Mutating a Minibinder Against an Xre Family Antitoxin

The surface covered by the binder was largely helical, with exposed methionines and other nonpolar side chains lying among charged ones. It belonged to the Xre family antitoxin component of a toxin-antitoxin system from Bacteroidales.

Target sequence: MVRIQNETTYKAAMERIEELLPLTDGNVPLTDKNLIELDLLSKLVSEYEDEHYPIKTPSLVNVMKLRMYEMGIN

Starting binder, 88 residues: MSESEEETRIIKEILEELMEILKKLKNVKIHIELYKLIKKLEKKGDITEFAEEAKEILEKYFGEDDEEYQELVEIIDELMERAERISS

Folding the sequences together gives this model.
């Protein structure tokens, strides 16, 4: 089973996912090569993330409140 | 241009900032789902539908009882209330 083994590969995979997202926007067929690549990469990346980066959000609320204040939304 | 279009642009910018923050969570599935949802908002312009779907995405990955999920839902609700006041 192929797995992402290091942070450098993870970052490269994420950069590729960012490139693929606009190419798969809209109603692309399931046989589209960009969509197939996106699906494969997202599975590999997700497995790496589950192992190395459990979800933590406690500071996200404070960041959102600061952004709303800075943009004049109160 | 209309004030409604300007207000929709502002709310969209805030939601895109949320997407950048969620990228820091190292969760590619959330990232991809929110990207597609933002693109749907760009096409349809339905902020209410966007807010409901965004909360469903967050619930799926955090869980309904998660305190951070509940706080994020409150922020989303405040953003949508603000957008409605601007567009009314």
């Amino acid at each position: 089973m192929v797995r992402i083994q290091n942070e450098t590969t993870y970052k490269a995979a994420m950069e590729r996912i960012e490139e693929l997202l606009p190419l798969t926007d809209g109603n692309v067929p399931l046989t589209d090569k960009n969509l197939i690549e996106l699906d494969l990469l997202s599975k590999l990346v997700s497995e790496y993330e589950d192992e190395h980066y459990p979800i933590k959000t406690p500071s996200l609320v404070n960041v959102m409140k600061l952004r709303m204040y800075e943009m004049g939304i109160n | 241009m209309s004030e409604s279009e300007e207000e929709t642009r502002i709310i969209k910018e805030i939601l895109e900032e949320l997407m950048e923050i969620l990228k820091k969570l190292k969760n590619v599935k959330i990232h991809i789902e929110l990207y597609k949802l933002i693109k749907k908002l760009e096409k349809k312009g339905d902020i209410t539908e966007f807010a409901e779907e965004a909360k469903e995405i967050l619930e799926k990955y955090f869980g309904e009882d998660d305190e951070e999920y509940q706080e994020l839902v409150e922020i989303i609700d405040e953003l949508m209330e603000r957008a409605e006041r601007i567009s009314s």

Every structure and binding outcome described here was computed, not measured. The binder initially met the target through its first, second and fourth helices and one loop. Each mutant was built from, and compared with, the best design so far, called the reference. All mutations were in the binder.

The first mutant, L to N at position 25 with I to P at position 32, seemed to hurt predicted binding badly. Binder L25 had rested on target T57, and I32 on target L21, but the mutant could not be placed reliably. Proline disrupts helices and may have distorted the second one, although neither mutation was tested alone.

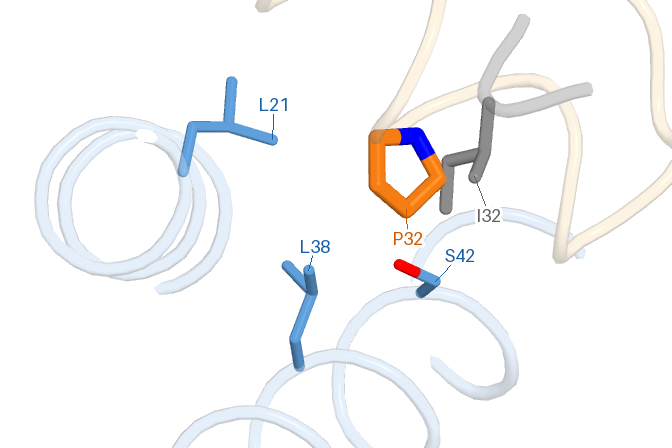
I to P at position 32 near target L21, L38 and S42, with the old side chain gray, the new one orange and target residues blue. Here and below, any dashes link polar atoms that lie close in one sampled model; the text counts only contacts that most of the models share.

Incorporating L to Y at position 18 and E to S at position 71 did not appreciably alter predicted affinity. The old residues had packed against target M64 and V61, respectively, whereas the tyrosine only grazed M64 and the serine only grazed target K65. Those original contacts appeared dispensable.

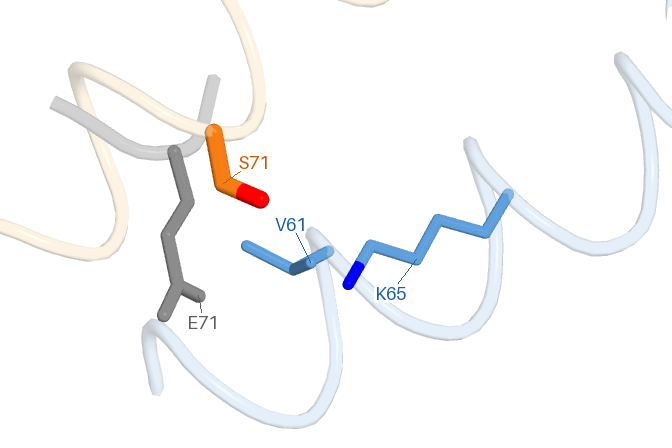
E to S at position 71, with target V61 and K65.

Grafting K to W at position 43 onto the reference left its modeled grip about unchanged. Neither side chain made lasting contact with the target, so the large ring presumably had nothing to bury itself against.

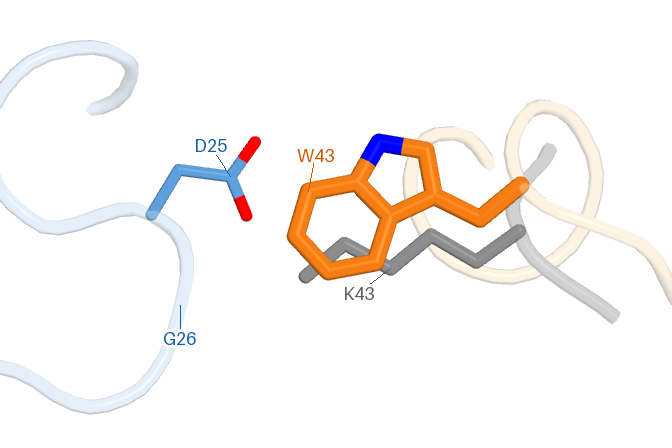
K to W at position 43, with target D25 and G26.

The predicted interaction suffered severely with V to R at position 28 and E to W at position 68, and no dependable pose emerged. Binder V28 had nestled among target M14, I17, S42, V45, S46 and E49, while E68 had merely brushed the target. A long, charged arginine in that partly nonpolar pocket was the likelier cause, though the tryptophan could have contributed.

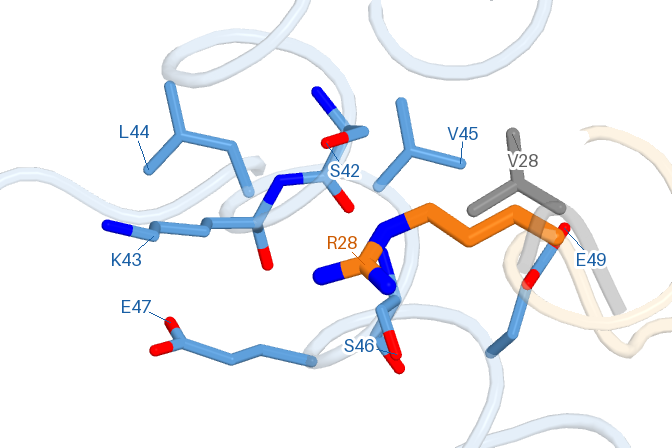
V to R at position 28, laid onto the earlier pose, with target S42, V45, S46 and E49.

With I to M at position 14, K to E at position 24 and K to H at position 36, predicted binding came out stronger, and this mutant became the reference. The methionine held target M71 more loosely than the isoleucine had, but both lysines, which had lacked steady contacts, gave way to residues that reached the target. Binder E24 lay against target L60, while H36 packed on target T24 and D25 and hydrogen bonded to T24, including its backbone. The pose also shifted, bringing binder I32 to target L38 and binder K43 into a salt bridge with D25. No single mutation could be credited.

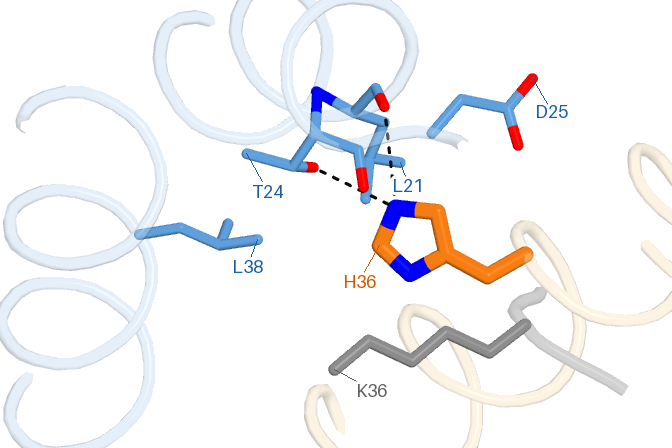
K to H at position 36, with target L21, T24, D25 and L38.

Swapping in N to S at position 27 left a weaker predicted binder. Both versions of this loop residue only skimmed target E49, so the contacts did not explain the loss.

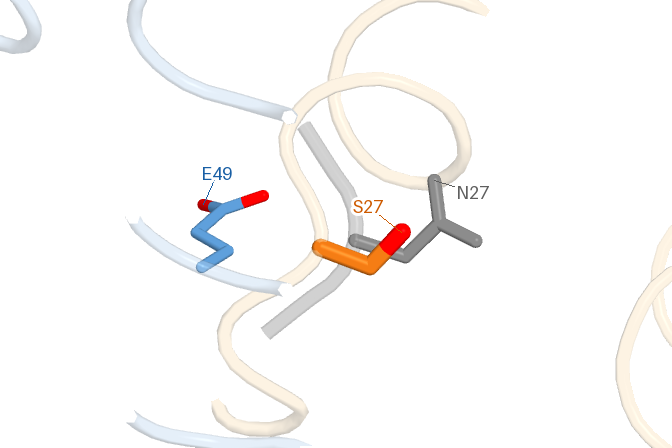
N to S at position 27, with target E49.

The combination of E to Q at position 13 and V to L at position 28 seemed to hurt predicted binding greatly, leaving no trustworthy pose. Binder E13 had made no steady target contact, which pointed toward position 28. Leucine is nonpolar like valine, but its extra length may have overfilled the pocket.

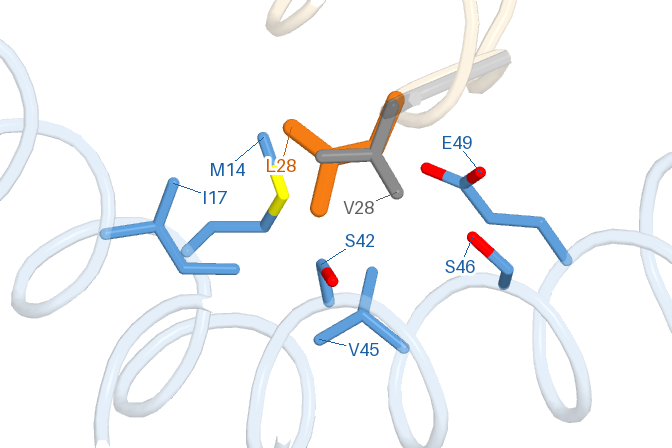
V to L at position 28, with target M14, I17, V45 and E49.

Incorporating I to Y at position 32 reduced predicted affinity. The tyrosine kept the isoleucine's contacts with target L21 and L38 but lost target I17. Binder Y35 also left target P22, and H36 lost its hydrogen bonds to target T24, suggesting that the bulky ring unseated this stretch of helix.

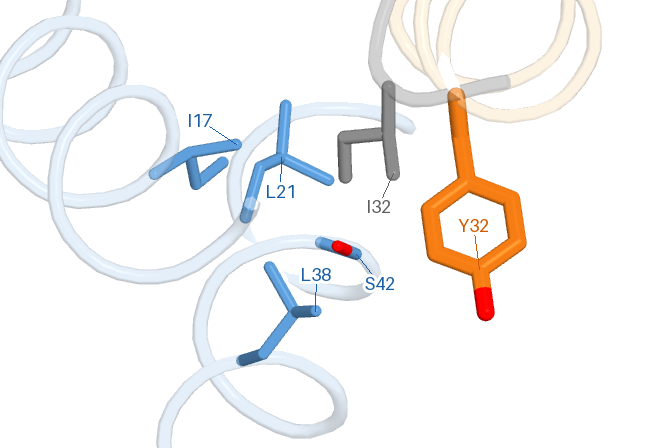
I to Y at position 32, with target I17, L21 and L38.

Introducing V to S at position 28 loosened the modeled grip. Serine kept the hydrogen bond to target E49 made through the backbone and added another, but gave up valine's packing throughout the pocket. A polar bond was apparently poor compensation for lost nonpolar contact.

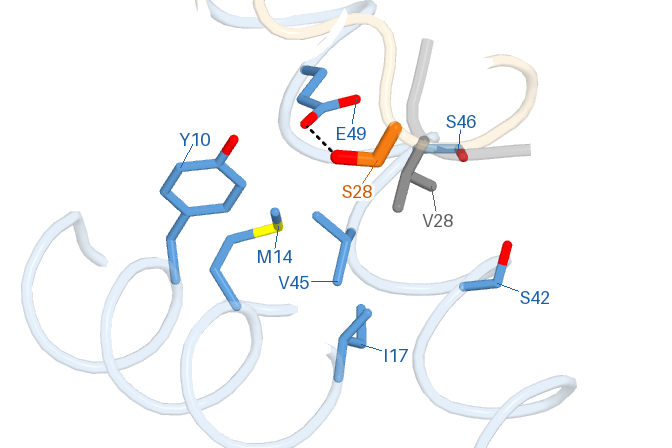
V to S at position 28, with target M14, I17, V45 and E49.

The predicted interaction suffered heavily with V to W at position 28, E to F at position 71 and L to V at position 72. The tryptophan reached target E18 but no longer packed on S42, S46 or E49. The phenylalanine retained target V61, while the shorter valine lost target M64. The pose moved, and binder H31 lost its hydrogen bond to E18. An oversized ring at position 28 was a plausible cause, but was not isolated.

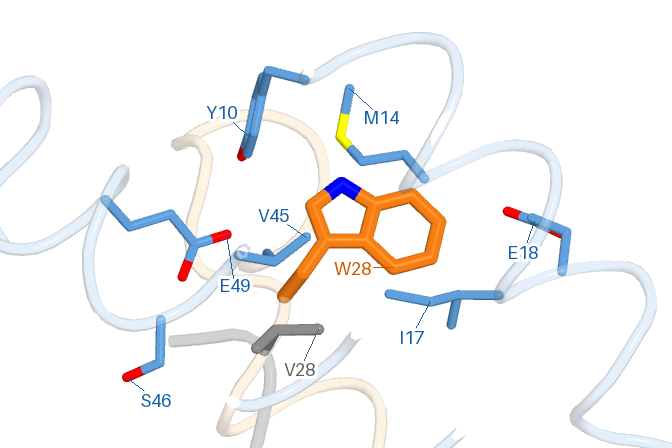
V to W at position 28, with target M14, I17, E18 and V45.

With V to N at position 28 and H to M at position 36, predicted binding came out far weaker, without a credible pose. Asparagine put a polar amide in valine's place, and methionine could not reproduce histidine's hydrogen bonding to target T24. Either might have been responsible.

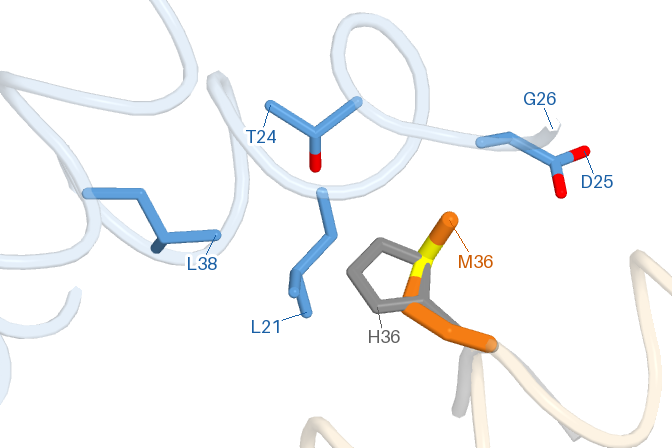
H to M at position 36, laid onto the earlier pose, with target T24 and D25.

Swapping in E to L at position 24 and E to H at position 68 gave an about equally good predicted binder. Position 24 lost target L60, while position 68, previously just skirting the target, settled against its P58. These small changes may have offset each other.

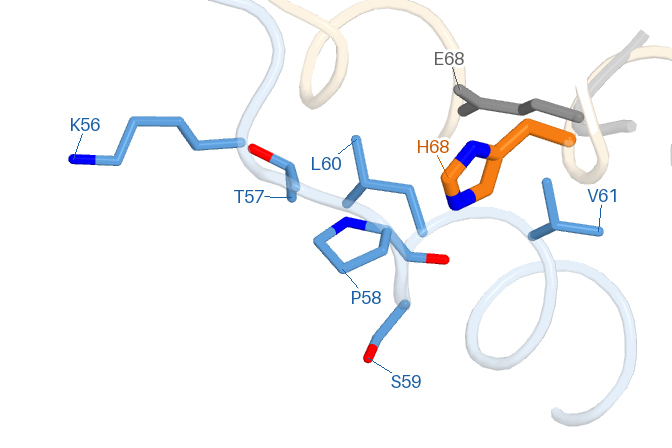
E to H at position 68, with target K56, T57, P58 and V61.

Together, E to D at position 17, I to V at position 32 and K to E at position 43 seemed to hurt predicted binding. The aspartate preserved a salt bridge to target R67 but lost M71, and the smaller valine fell short of target I17. At position 43, attraction to target D25 became a close pairing of negative charges. Each could have contributed.

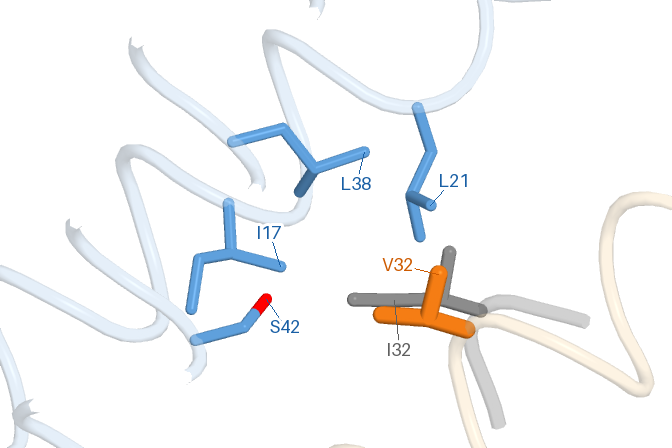
I to V at position 32, with target I17, L21 and L38.

Incorporating L to N at position 72 lowered predicted affinity. Leucine had packed against target M64, whereas asparagine scarcely reached target L60 and V61, probably being too polar for this greasy patch. The distant hydrogen bonds from binder H36 to target T24 also disappeared.

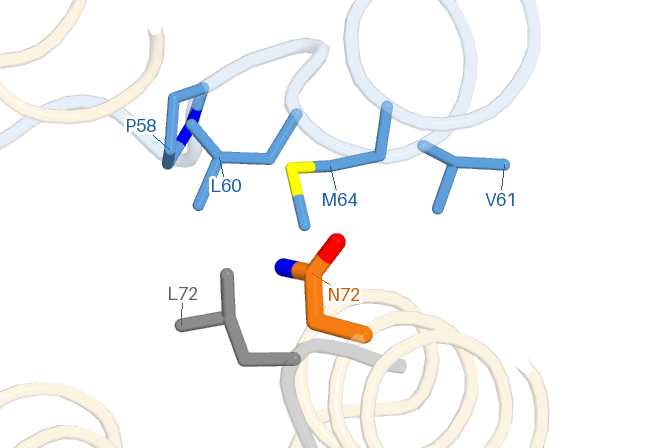
L to N at position 72, with target L60, V61 and M64.

Grafting E to L at position 71 onto the reference improved its modeled grip, and the mutation was carried forward. Glutamate had lain against target V61, while leucine packed on target M64, K65 and M68, likely a better match for the methionines and the lysine's hydrocarbon stem. The pose shifted, adding salt bridges from binder E24 to target R67 and from binder E67 to target K65.

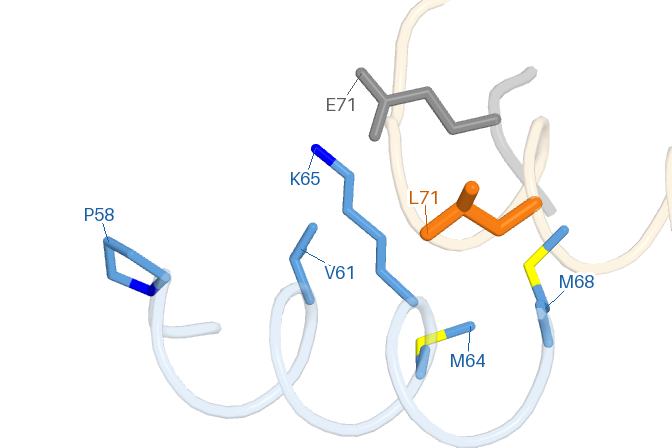
E to L at position 71, with target V61, M64, K65 and M68.

The predicted interaction was essentially unaffected by K to H at position 29 with E to T at position 68. Histidine turned a glancing contact with target S46 into a hydrogen bond and packed on S42, but threonine surrendered glutamate's packing on target K56, V61 and M64. In the shifted pose, gain and loss may have canceled.

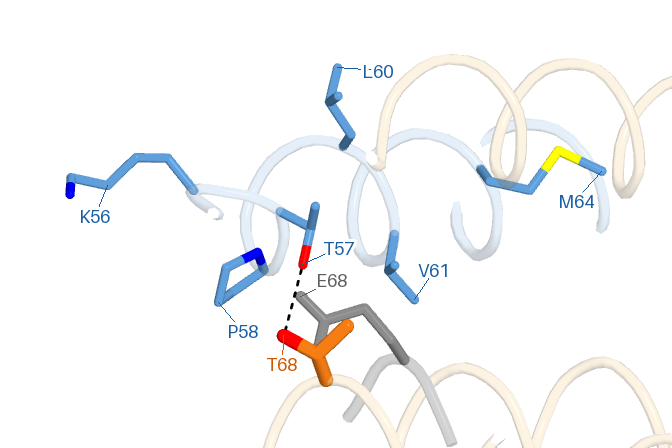
E to T at position 68, with target K56, V61 and M64.

With H to Y at position 31 and K to R at position 43, predicted binding came out stronger, and both entered the reference. Tyrosine retained histidine's hydrogen bond to target E18 and added packing on E18 and L21, while arginine preserved the salt bridge to target D25. The larger ring offered the more visible explanation, though the mutations were never separated.

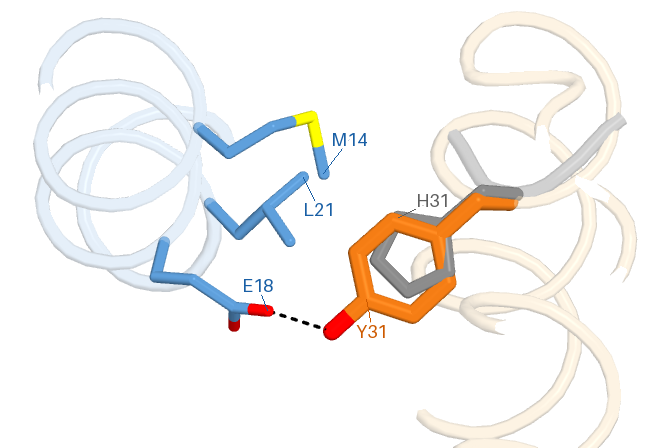
H to Y at position 31, with target M14, E18 and L21.

Swapping in L to I at position 71 left a comparable predicted binder, so leucine stayed. Isoleucine kept target M64 and K65 and exchanged V61 for M68, suggesting that either branched nonpolar shape would serve.

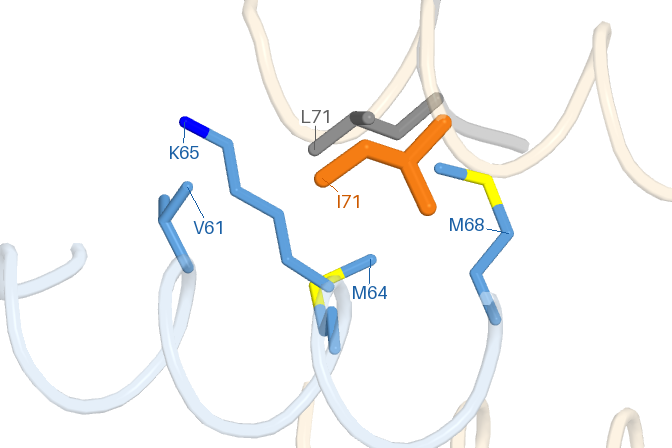
L to I at position 71, with target V61, M64, K65 and M68.

On this reference, N to S at position 27 seemed to do nothing to predicted binding and was not kept. Serine grazed target E49, as asparagine had, and also K56. Nothing in these contacts explained why the same mutation had been unfavorable earlier.

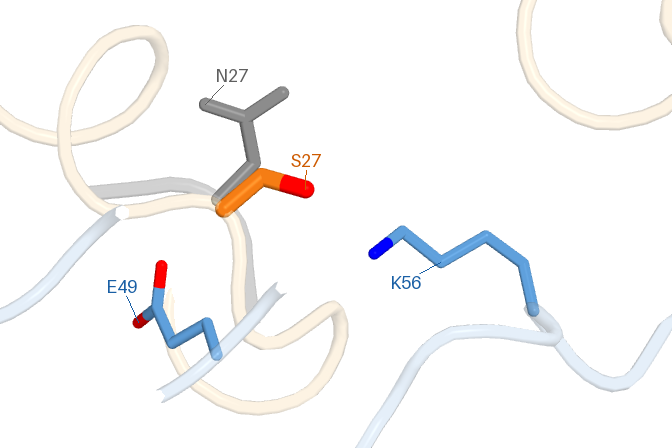
N to S at position 27, with target E49 and K56.

The best design overall carried M14, E24, Y31, H36, R43 and L71, and was predicted to bind far better than the starting binder.

Final sequence: MSESEEETRIIKEMLEELMEILKELKNVKIYIELYHLIKKLERKGDITEFAEEAKEILEKYFGEDDEEYQLLVEIIDELMERAERISS

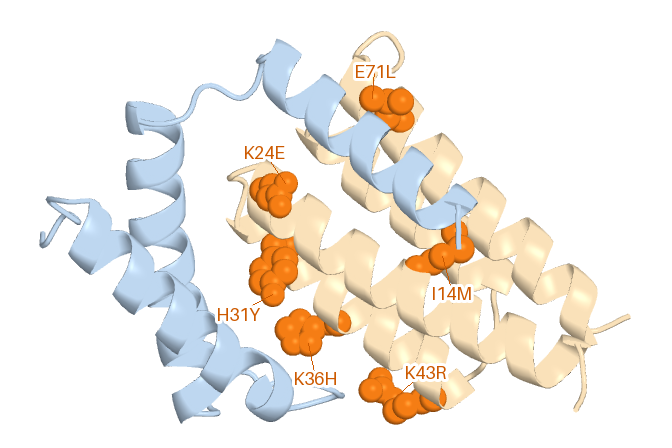
The final complex, with the target pale blue, the binder pale orange and side chains that differ from the start as orange spheres.

The predictions favored a compact nonpolar residue at binder position 28, filling the pocket by target M14, I17 and V45. Every mutant lacking this valine fared worse, although only serine was tested alone. Isoleucine suited position 32, against target I17, L21 and L38. On the fourth helix, leucine or isoleucine at 71 and leucine at 72 suited the patch around target M64.

Around these nonpolar contacts, the favored designs had tyrosine at 31 bonding to target E18, histidine at 36 bonding to target T24, a positive residue at 43 facing target D25, and acidic residues facing target R67 and K65. These preferences were less certain, having arisen in combinations or gone untested individually. The predictions argued against bulky or polar residues at 28, tyrosine at 32 and asparagine at 72 and, more tentatively, against proline in the second helix or a negative charge beside target D25.